# Substitutions in a helical minibinder against an SRPBCC family protein

This site asks a binder to cover greasy side chains and exposed backbone together. The target, an SRPBCC family protein from Actinomycetota, presents methionines and leucines beside loops rich in glycine and proline, with acidic residues nearby. Burying that surface means displacing water without stranding its polar groups.

Target sequence: MLRRATRRSAMAKARAEIELGAQPDAAWAVVGNFGGIGDWMPGIESCVVDGDDRVLRLMGLEVTERLERRDDEDRTLSYRIVGGVPVVNHLATISVVPDGDGSRVTWEVEVEPDDMGDLLHATYQQALEALKVHLGG

Starting binder, 86 residues: NHSRIDYRILLALMEEYFRLSFALEELIKNNKDGPDGADEKIKIIKRKIKIVKKLIKKYVKKLKEALEEEMEEEEEEEEEEEEEEQ

Folding the sequences together gives this model.
């Protein structure tokens, strides 16, 4: 039996975060609402929930994202892009933790191809800035 | 390589899209009963957003096609390696 050649994959990991004055539960009420991203992120034209999927219209695209995990006790949510952008694999995780008198929101991603890492990181940075504005700083 | 350049262009377009979207939201908030000049600025920003959306859609399509071609090439290489090792 011959050994299979190991496939080389180009995967990126990226991490964006922001400090908020809001309490963890207040921040989580916003980011933990999977279908509510259009309430706080400028540029979201629509967000329609269908089961575990959200279908976003933004940037002239239709992007489908599937919720994989939502844990209110850990204030953690993960999801995958399942259509609309040029990725092979994608797993994103949003989490909220206490930080000083407020909170910290972290948005992490693993994605193929690795060139998508910069695009998603930039998108997540913009979204976190919008979240901060939405929550009053 | 052309694919890497296309990702950099798409990144710049996405950054411009969000910059325009934030600017539009702020302009609308600050000018609910604003002068005619504010209405013209809103029309201009919306027009720019429409152009950027069209370009983003074009580059996303190009990148999807390139990604699909890469996946087909990788599958063929794996099949060839398995046949050579037999």

All structures and binding changes described here are computed predictions, not measurements.

The binder's first helix lies against the target helix bearing L119 and the loops at P42 and M59. Its second helix runs past target M59, L61, P86 and V88. Substitutions are always in the binder, and each variant is built on and compared with the reference, the best design so far.

## K57E and K64I

K57E with K64I leaves predicted binding about the same. In the second helix, position 57 only grazes target G60 and L61 with either charge. Isoleucine extends the contact at 64 from target P86 to G84 and V85. Meanwhile, the first helix loses some contact with target P42 and a hydrogen bond to M59, which may offset any gain.

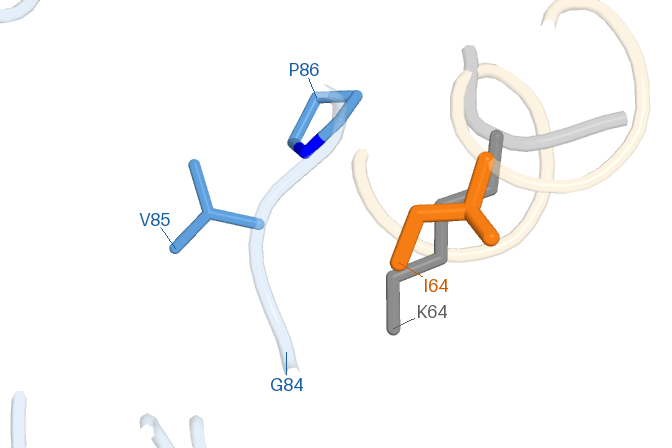
K64I beside target G84, V85 and P86, with the old side chain gray, the new one orange and target residues blue. Here and below, any dashes link polar atoms that lie close in one sampled model; the text goes by what most predictions agree on, which may be fewer bonds.

## Y17L and L67F

Y17L with L67F is strongly disfavored by the calculation, which finds no reliable pose. Binder Y17 normally rests on target G43 and M59 and hydrogen-bonds to their backbone, while binder L67 sits against target P86, V87, V88 and P113. Leucine cannot make those bonds, and phenylalanine may crowd the second patch; either could be responsible.

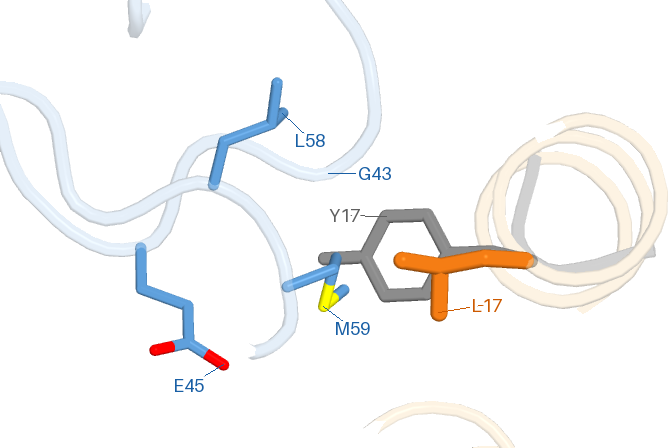
Y17L with target G43, E45, L58 and M59.

## L11V and Y17R

L11V and Y17R together come out far behind in the prediction, with no dependable placement of the binder. Valine shortens a side chain that lies on target D118 and L119. Arginine can donate hydrogen bonds, but its flexible, charged chain may be a poor replacement for a ring against target G43 and M59.

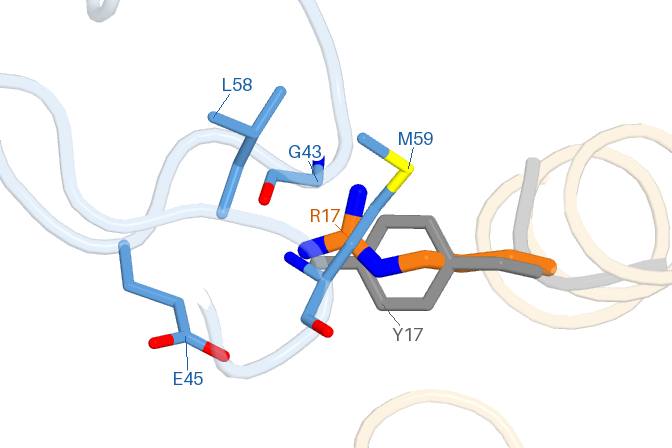
Y17R, laid onto the earlier design's pose, with target G43, E45, L58 and M59.

## F18Y and K57R

F18Y with K57R makes little difference to expected affinity. Binder F18 nestles among target M41, L58, M59, T123 and Q126. Tyrosine keeps M59 and Q126 but trades the rest for P42, perhaps shifting to accommodate its hydroxyl. Arginine at 57 stays as peripheral as lysine.

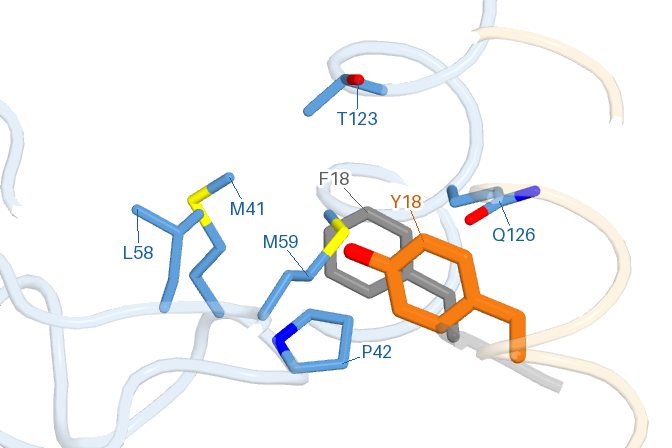
F18Y among target M41, P42, L58, M59, T123 and Q126.

## E15I, E25K and E74F

For E15I, E25K and E74F, the prediction is essentially level with the reference. Position 15 loses a faint touch on target A122, and position 25 meets target P42 with either charge. Late in the second helix, position 74 exchanges a salt bridge to target R7 for packing on R8, suggesting the bridge is replaceable.

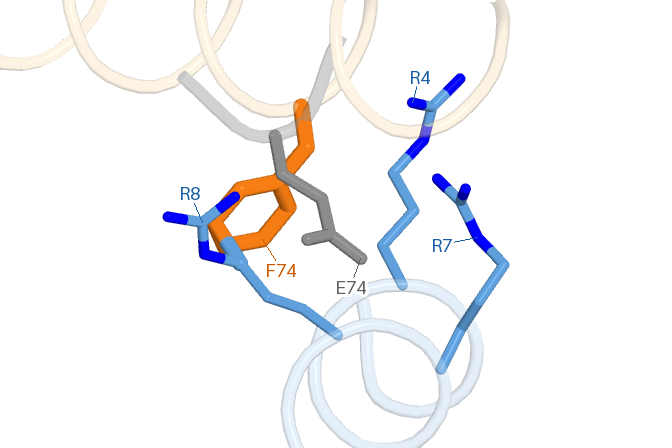
E74F near target R4, R7 and R8.

## R4L and L10K

R4L with L10K is expected to reduce affinity sharply, and no trustworthy pose emerges. Binder R4 hardly reaches target D115, whereas binder L10 lies directly on target L119. A charge on that nonpolar contact is the likelier cause, though the substitutions are not tested separately.

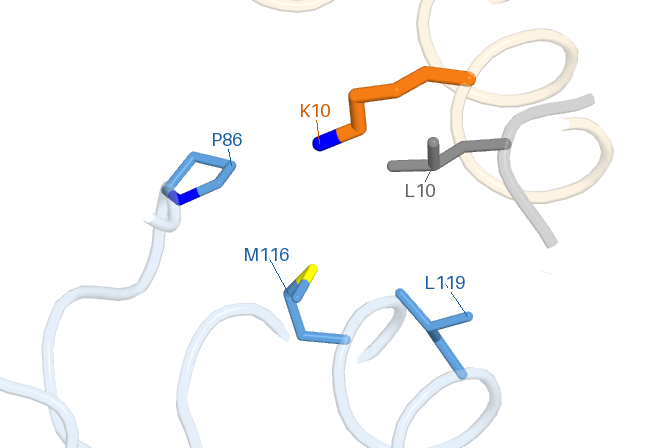
L10K with target P86, M116 and L119.

## Y17P, S21A and L67D

Y17P, S21A and L67D leave the binder far behind in the prediction and without a credible pose. Proline removes the ring at 17 and tends to break helices, while aspartate brings charge to the hydrophobic patch around target P86 and V88. Losing a serine hydroxyl beside target P42 seems mild by comparison.

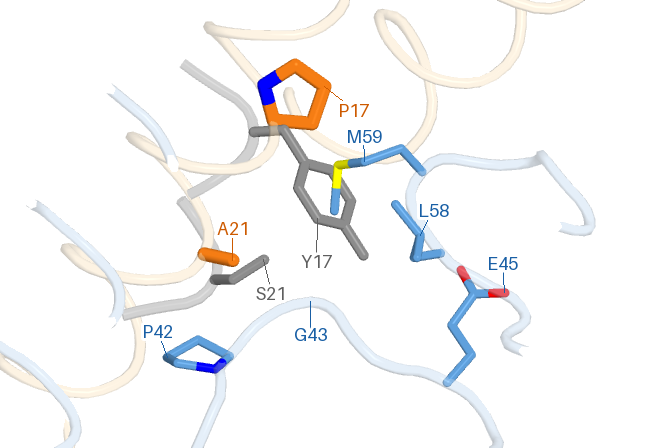
Y17P and S21A with target P42, G43, E45, L58 and M59.

## K64A and M71L

K64A with M71L is favored by the calculation and becomes the reference. Alanine largely withdraws from target P86, and leucine keeps methionine's contact with target V88. No added contact explains the gain. Alanine's helix preference or leucine's lower flexibility could contribute, but neither substitution can take the credit alone.

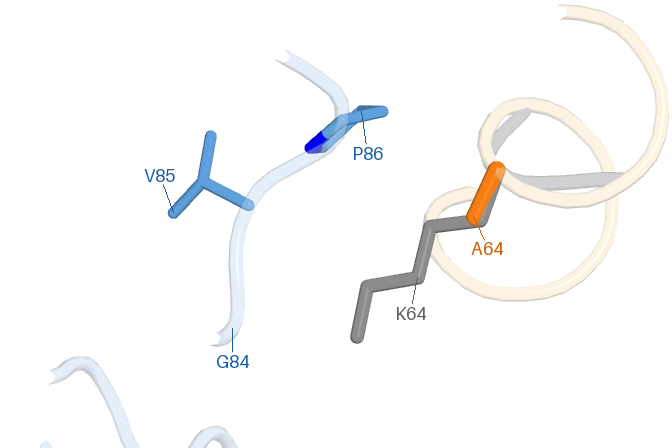
K64A beside target G84, V85 and P86.

## Y17L and E78D

Y17L paired with E78D is heavily disfavored by the calculation. Leucine retains packing on target M59 but loses G43, L58 and the backbone hydrogen bonds. Binder F22 also leaves target P42, and binder I56 leaves target M59. Since D78 gains a salt bridge to target R4, suspicion falls on Y17L, now present in two poorly ranked variants.

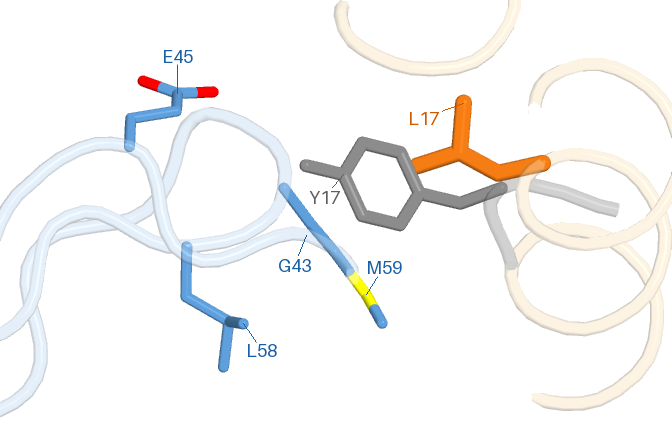
Y17L against target G43, E45, L58 and M59.

## Y7A, Y17H and K43A

With Y7A, Y17H and K43A, expected affinity hardly moves. Histidine, like leucine, keeps only target M59, so tyrosine's hydrogen bonds appear dispensable. A flat, partly polar ring may be what suits this loop, although the contacts do not show the difference. Alanine at 7 gives up target M116, possibly offset by a new backbone hydrogen bond between binder R4 and target D115. Position 43 remains off the interface.

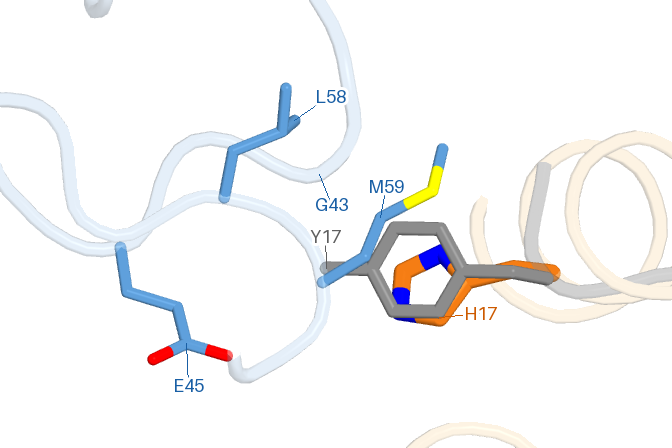
Y17H with target G43, E45, L58 and M59.

## E70M and E81G

E70M with E81G comes out behind in the prediction. Position 70 loses a marginal contact with target R8, and glycine removes the packing and salt bridge between binder E81 and target R4. Far along the chain, binder L10 and L11 lose target L119 and D118 respectively, hinting at a shifted pose.

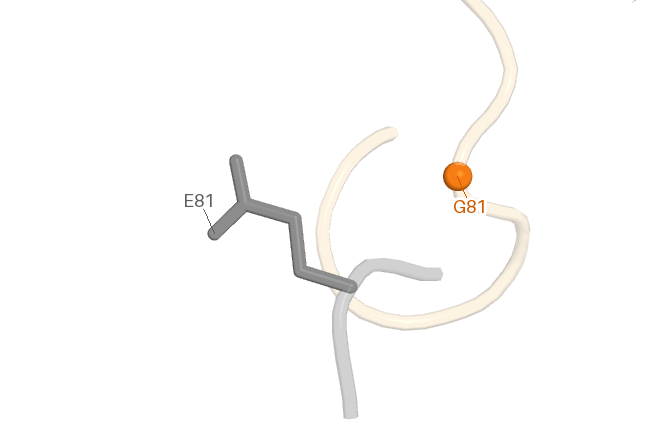
E81G, with the old binder laid onto the new pose and no target residue close enough to draw.

## S3N, L11K and K53N

S3N, L11K and K53N together are expected to enhance affinity, and this variant is carried forward as the reference. Position 3 has no lasting target contact. Lysine at 11 keeps leucine's packing on target D118 and L119, and its charge may complement D118, though no salt bridge appears. Asparagine at 53 stays on target M59 and G60 but gives up the salt bridge to E45. The contacts leave the source of the gain unresolved.

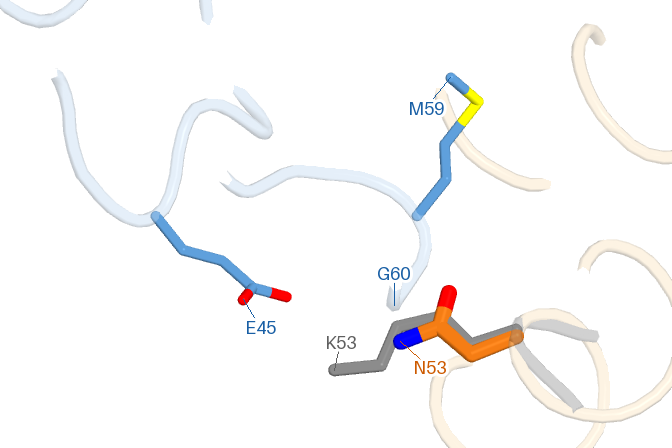
K53N with target E45, M59 and G60.

## N1S, A12N and Y17H

N1S, A12N and Y17H bring no appreciable change in predicted binding. Serine at the binder's tip adds a hydrogen bond to target D115, and position 12 stays clear of the target. Histidine again holds only target M59, without backbone hydrogen bonds, strengthening the inference that a ring matters more than those bonds.

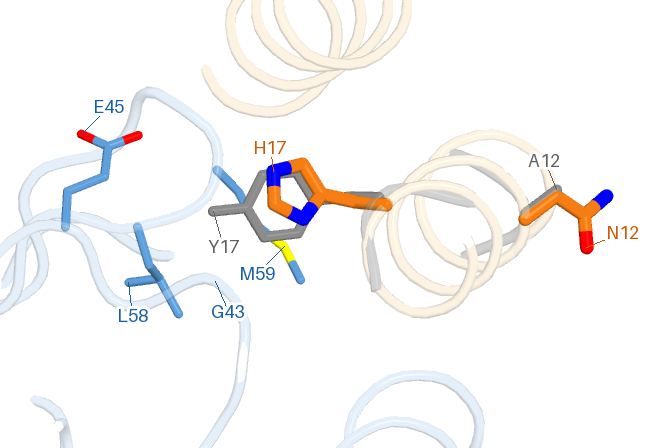
Y17H and A12N, with target G43, E45, L58 and M59.

## S21A and E81G

The calculation treats S21A with E81G as roughly neutral. Alanine packs on target P42 as serine does, so the hydroxyl seems unnecessary. In this reference, binder E81 already lacks a stable target contact, leaving glycine no salt bridge to remove.

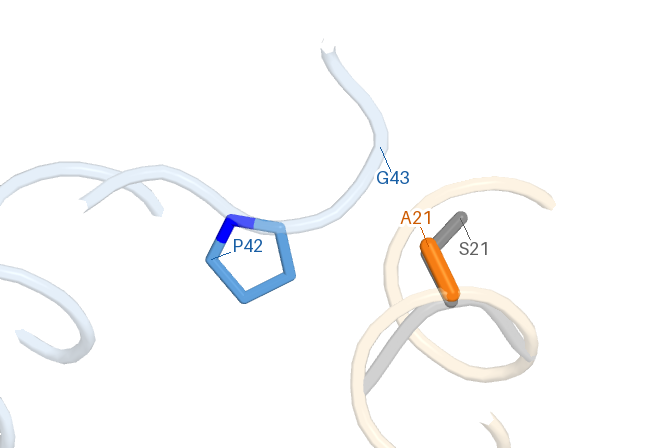
S21A beside target P42 and G43.

## Y7N, L71M and E77D

Y7N, L71M and E77D are together expected to reduce affinity. Tyrosine's packing on target D115 and M116 dwindles to a brush with D115 and L119, and binder K11 slips from target D118 and L119 to A122. Methionine at 71 still meets target V88, and D77 just skims target T6. Because an earlier variant tolerates alanine at 7, ring loss alone is an incomplete explanation; asparagine's polarity or the reversal at 71 may matter.

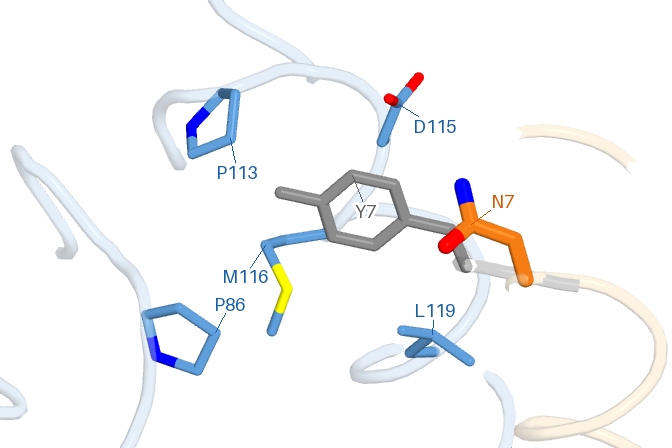
Y7N with target P86, P113, D115, M116 and L119.

## M14I, K57E and E85D

M14I, K57E and E85D yield a prediction much like the reference's. Isoleucine spans target M59 and L119 as methionine does, preserving a nonpolar link between loop and helix. Glutamate at 57 loosens the contact with target G60, and position 85 makes no persistent contact.

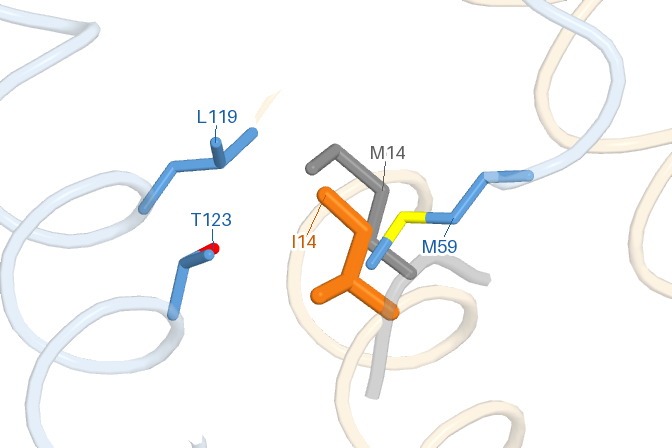
M14I with target M59, L119 and T123.

## E25R, E77F and E81M

Expected affinity holds steady with E25R, E77F and E81M. Arginine keeps target P42 and adds a hydrogen bond to the backbone of W40. In the acidic tail, M81 finds target L2 while F77 finds no regular partner. These probably exposed additions may do little more than replace interactions with water.

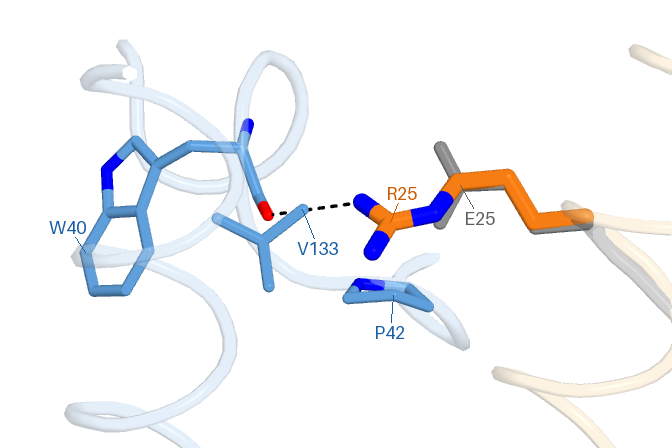
E25R near target W40, P42 and V133.

## R8N and R47K

R8N with R47K is neither favored nor disfavored by the calculation. These binder positions, one in each helix, make no sustained target contact before or after substitution.

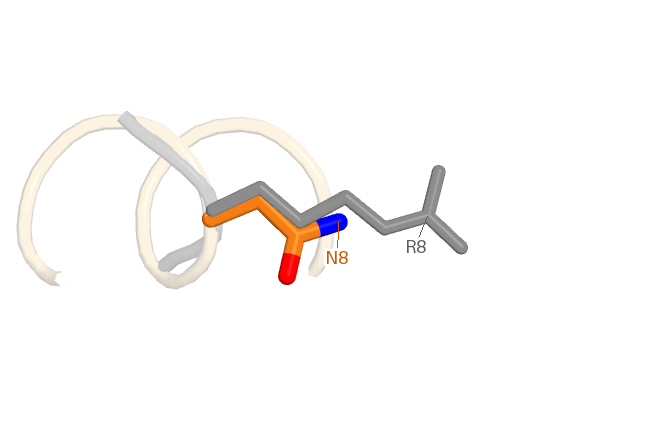
R8N, with no target residue close enough to draw.

## K11H, E15Q and E81K

K11H, E15Q and E81K come out about even in the prediction. Histidine keeps target D118 and L119 and adds A122, so a full positive charge at 11 appears optional. Glutamine at 15 only brushes target A122, T123 and Q126, where glutamate packs on A122. Position 81 remains unengaged.

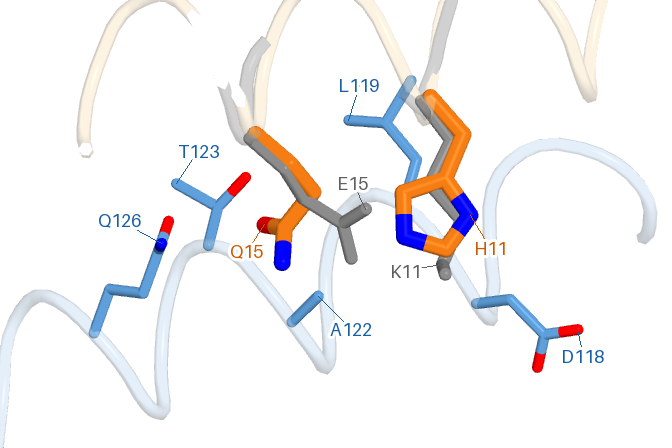
K11H and E15Q along target D118, L119, A122, T123 and Q126.

## What this target wants from a binder

The best design carries K64A and M71L together with S3N, L11K and K53N. It comes out ahead of the starting binder, with a confidently predicted interface.

Final sequence: NHNRIDYRILKALMEEYFRLSFALEELIKNNKDGPDGADEKIKIIKRKIKIVNKLIKKYVKKLAEALEEELEEEEEEEEEEEEEEQ

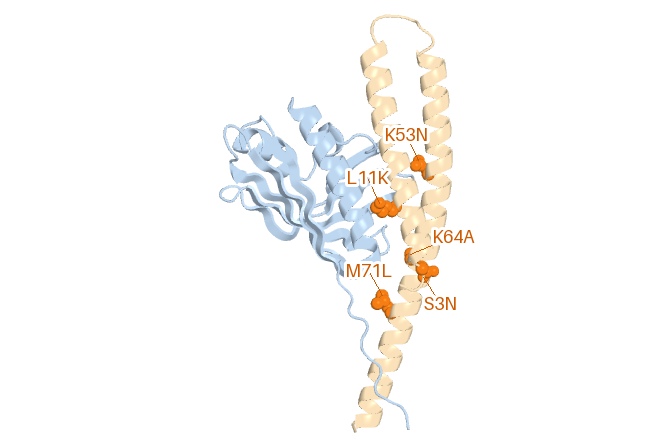
The final complex, with the target pale blue, the binder pale orange and side chains that differ from the start as orange spheres.

The predictions favor a largely nonpolar face on the binder's first helix: leucine at 10 on target L119, methionine or isoleucine at 14 between target M59 and L119, and phenylalanine or tyrosine at 18. Binder position 17 appears to need a ring, tyrosine or histidine, against the target's M59 loop. Serine or alanine suits 21, with binder F22 beside it on target P42. Position 11 accepts lysine or histidine along target D118 and L119.

On the second helix, the favored design keeps I56 and V60 against target L61, and L63, L67 and L71 along the target's P86 to V88 stretch, with alanine at 64 and asparagine at 53.

The calculations argue against leucine, arginine or proline at 17, lysine at 10, aspartate or phenylalanine at 67, and more tentatively asparagine at 7, although each is tested only alongside other substitutions. Extra hydrogen bonds and tail contacts at the edges bring no clear predicted benefit, so preserving the central packing comes first.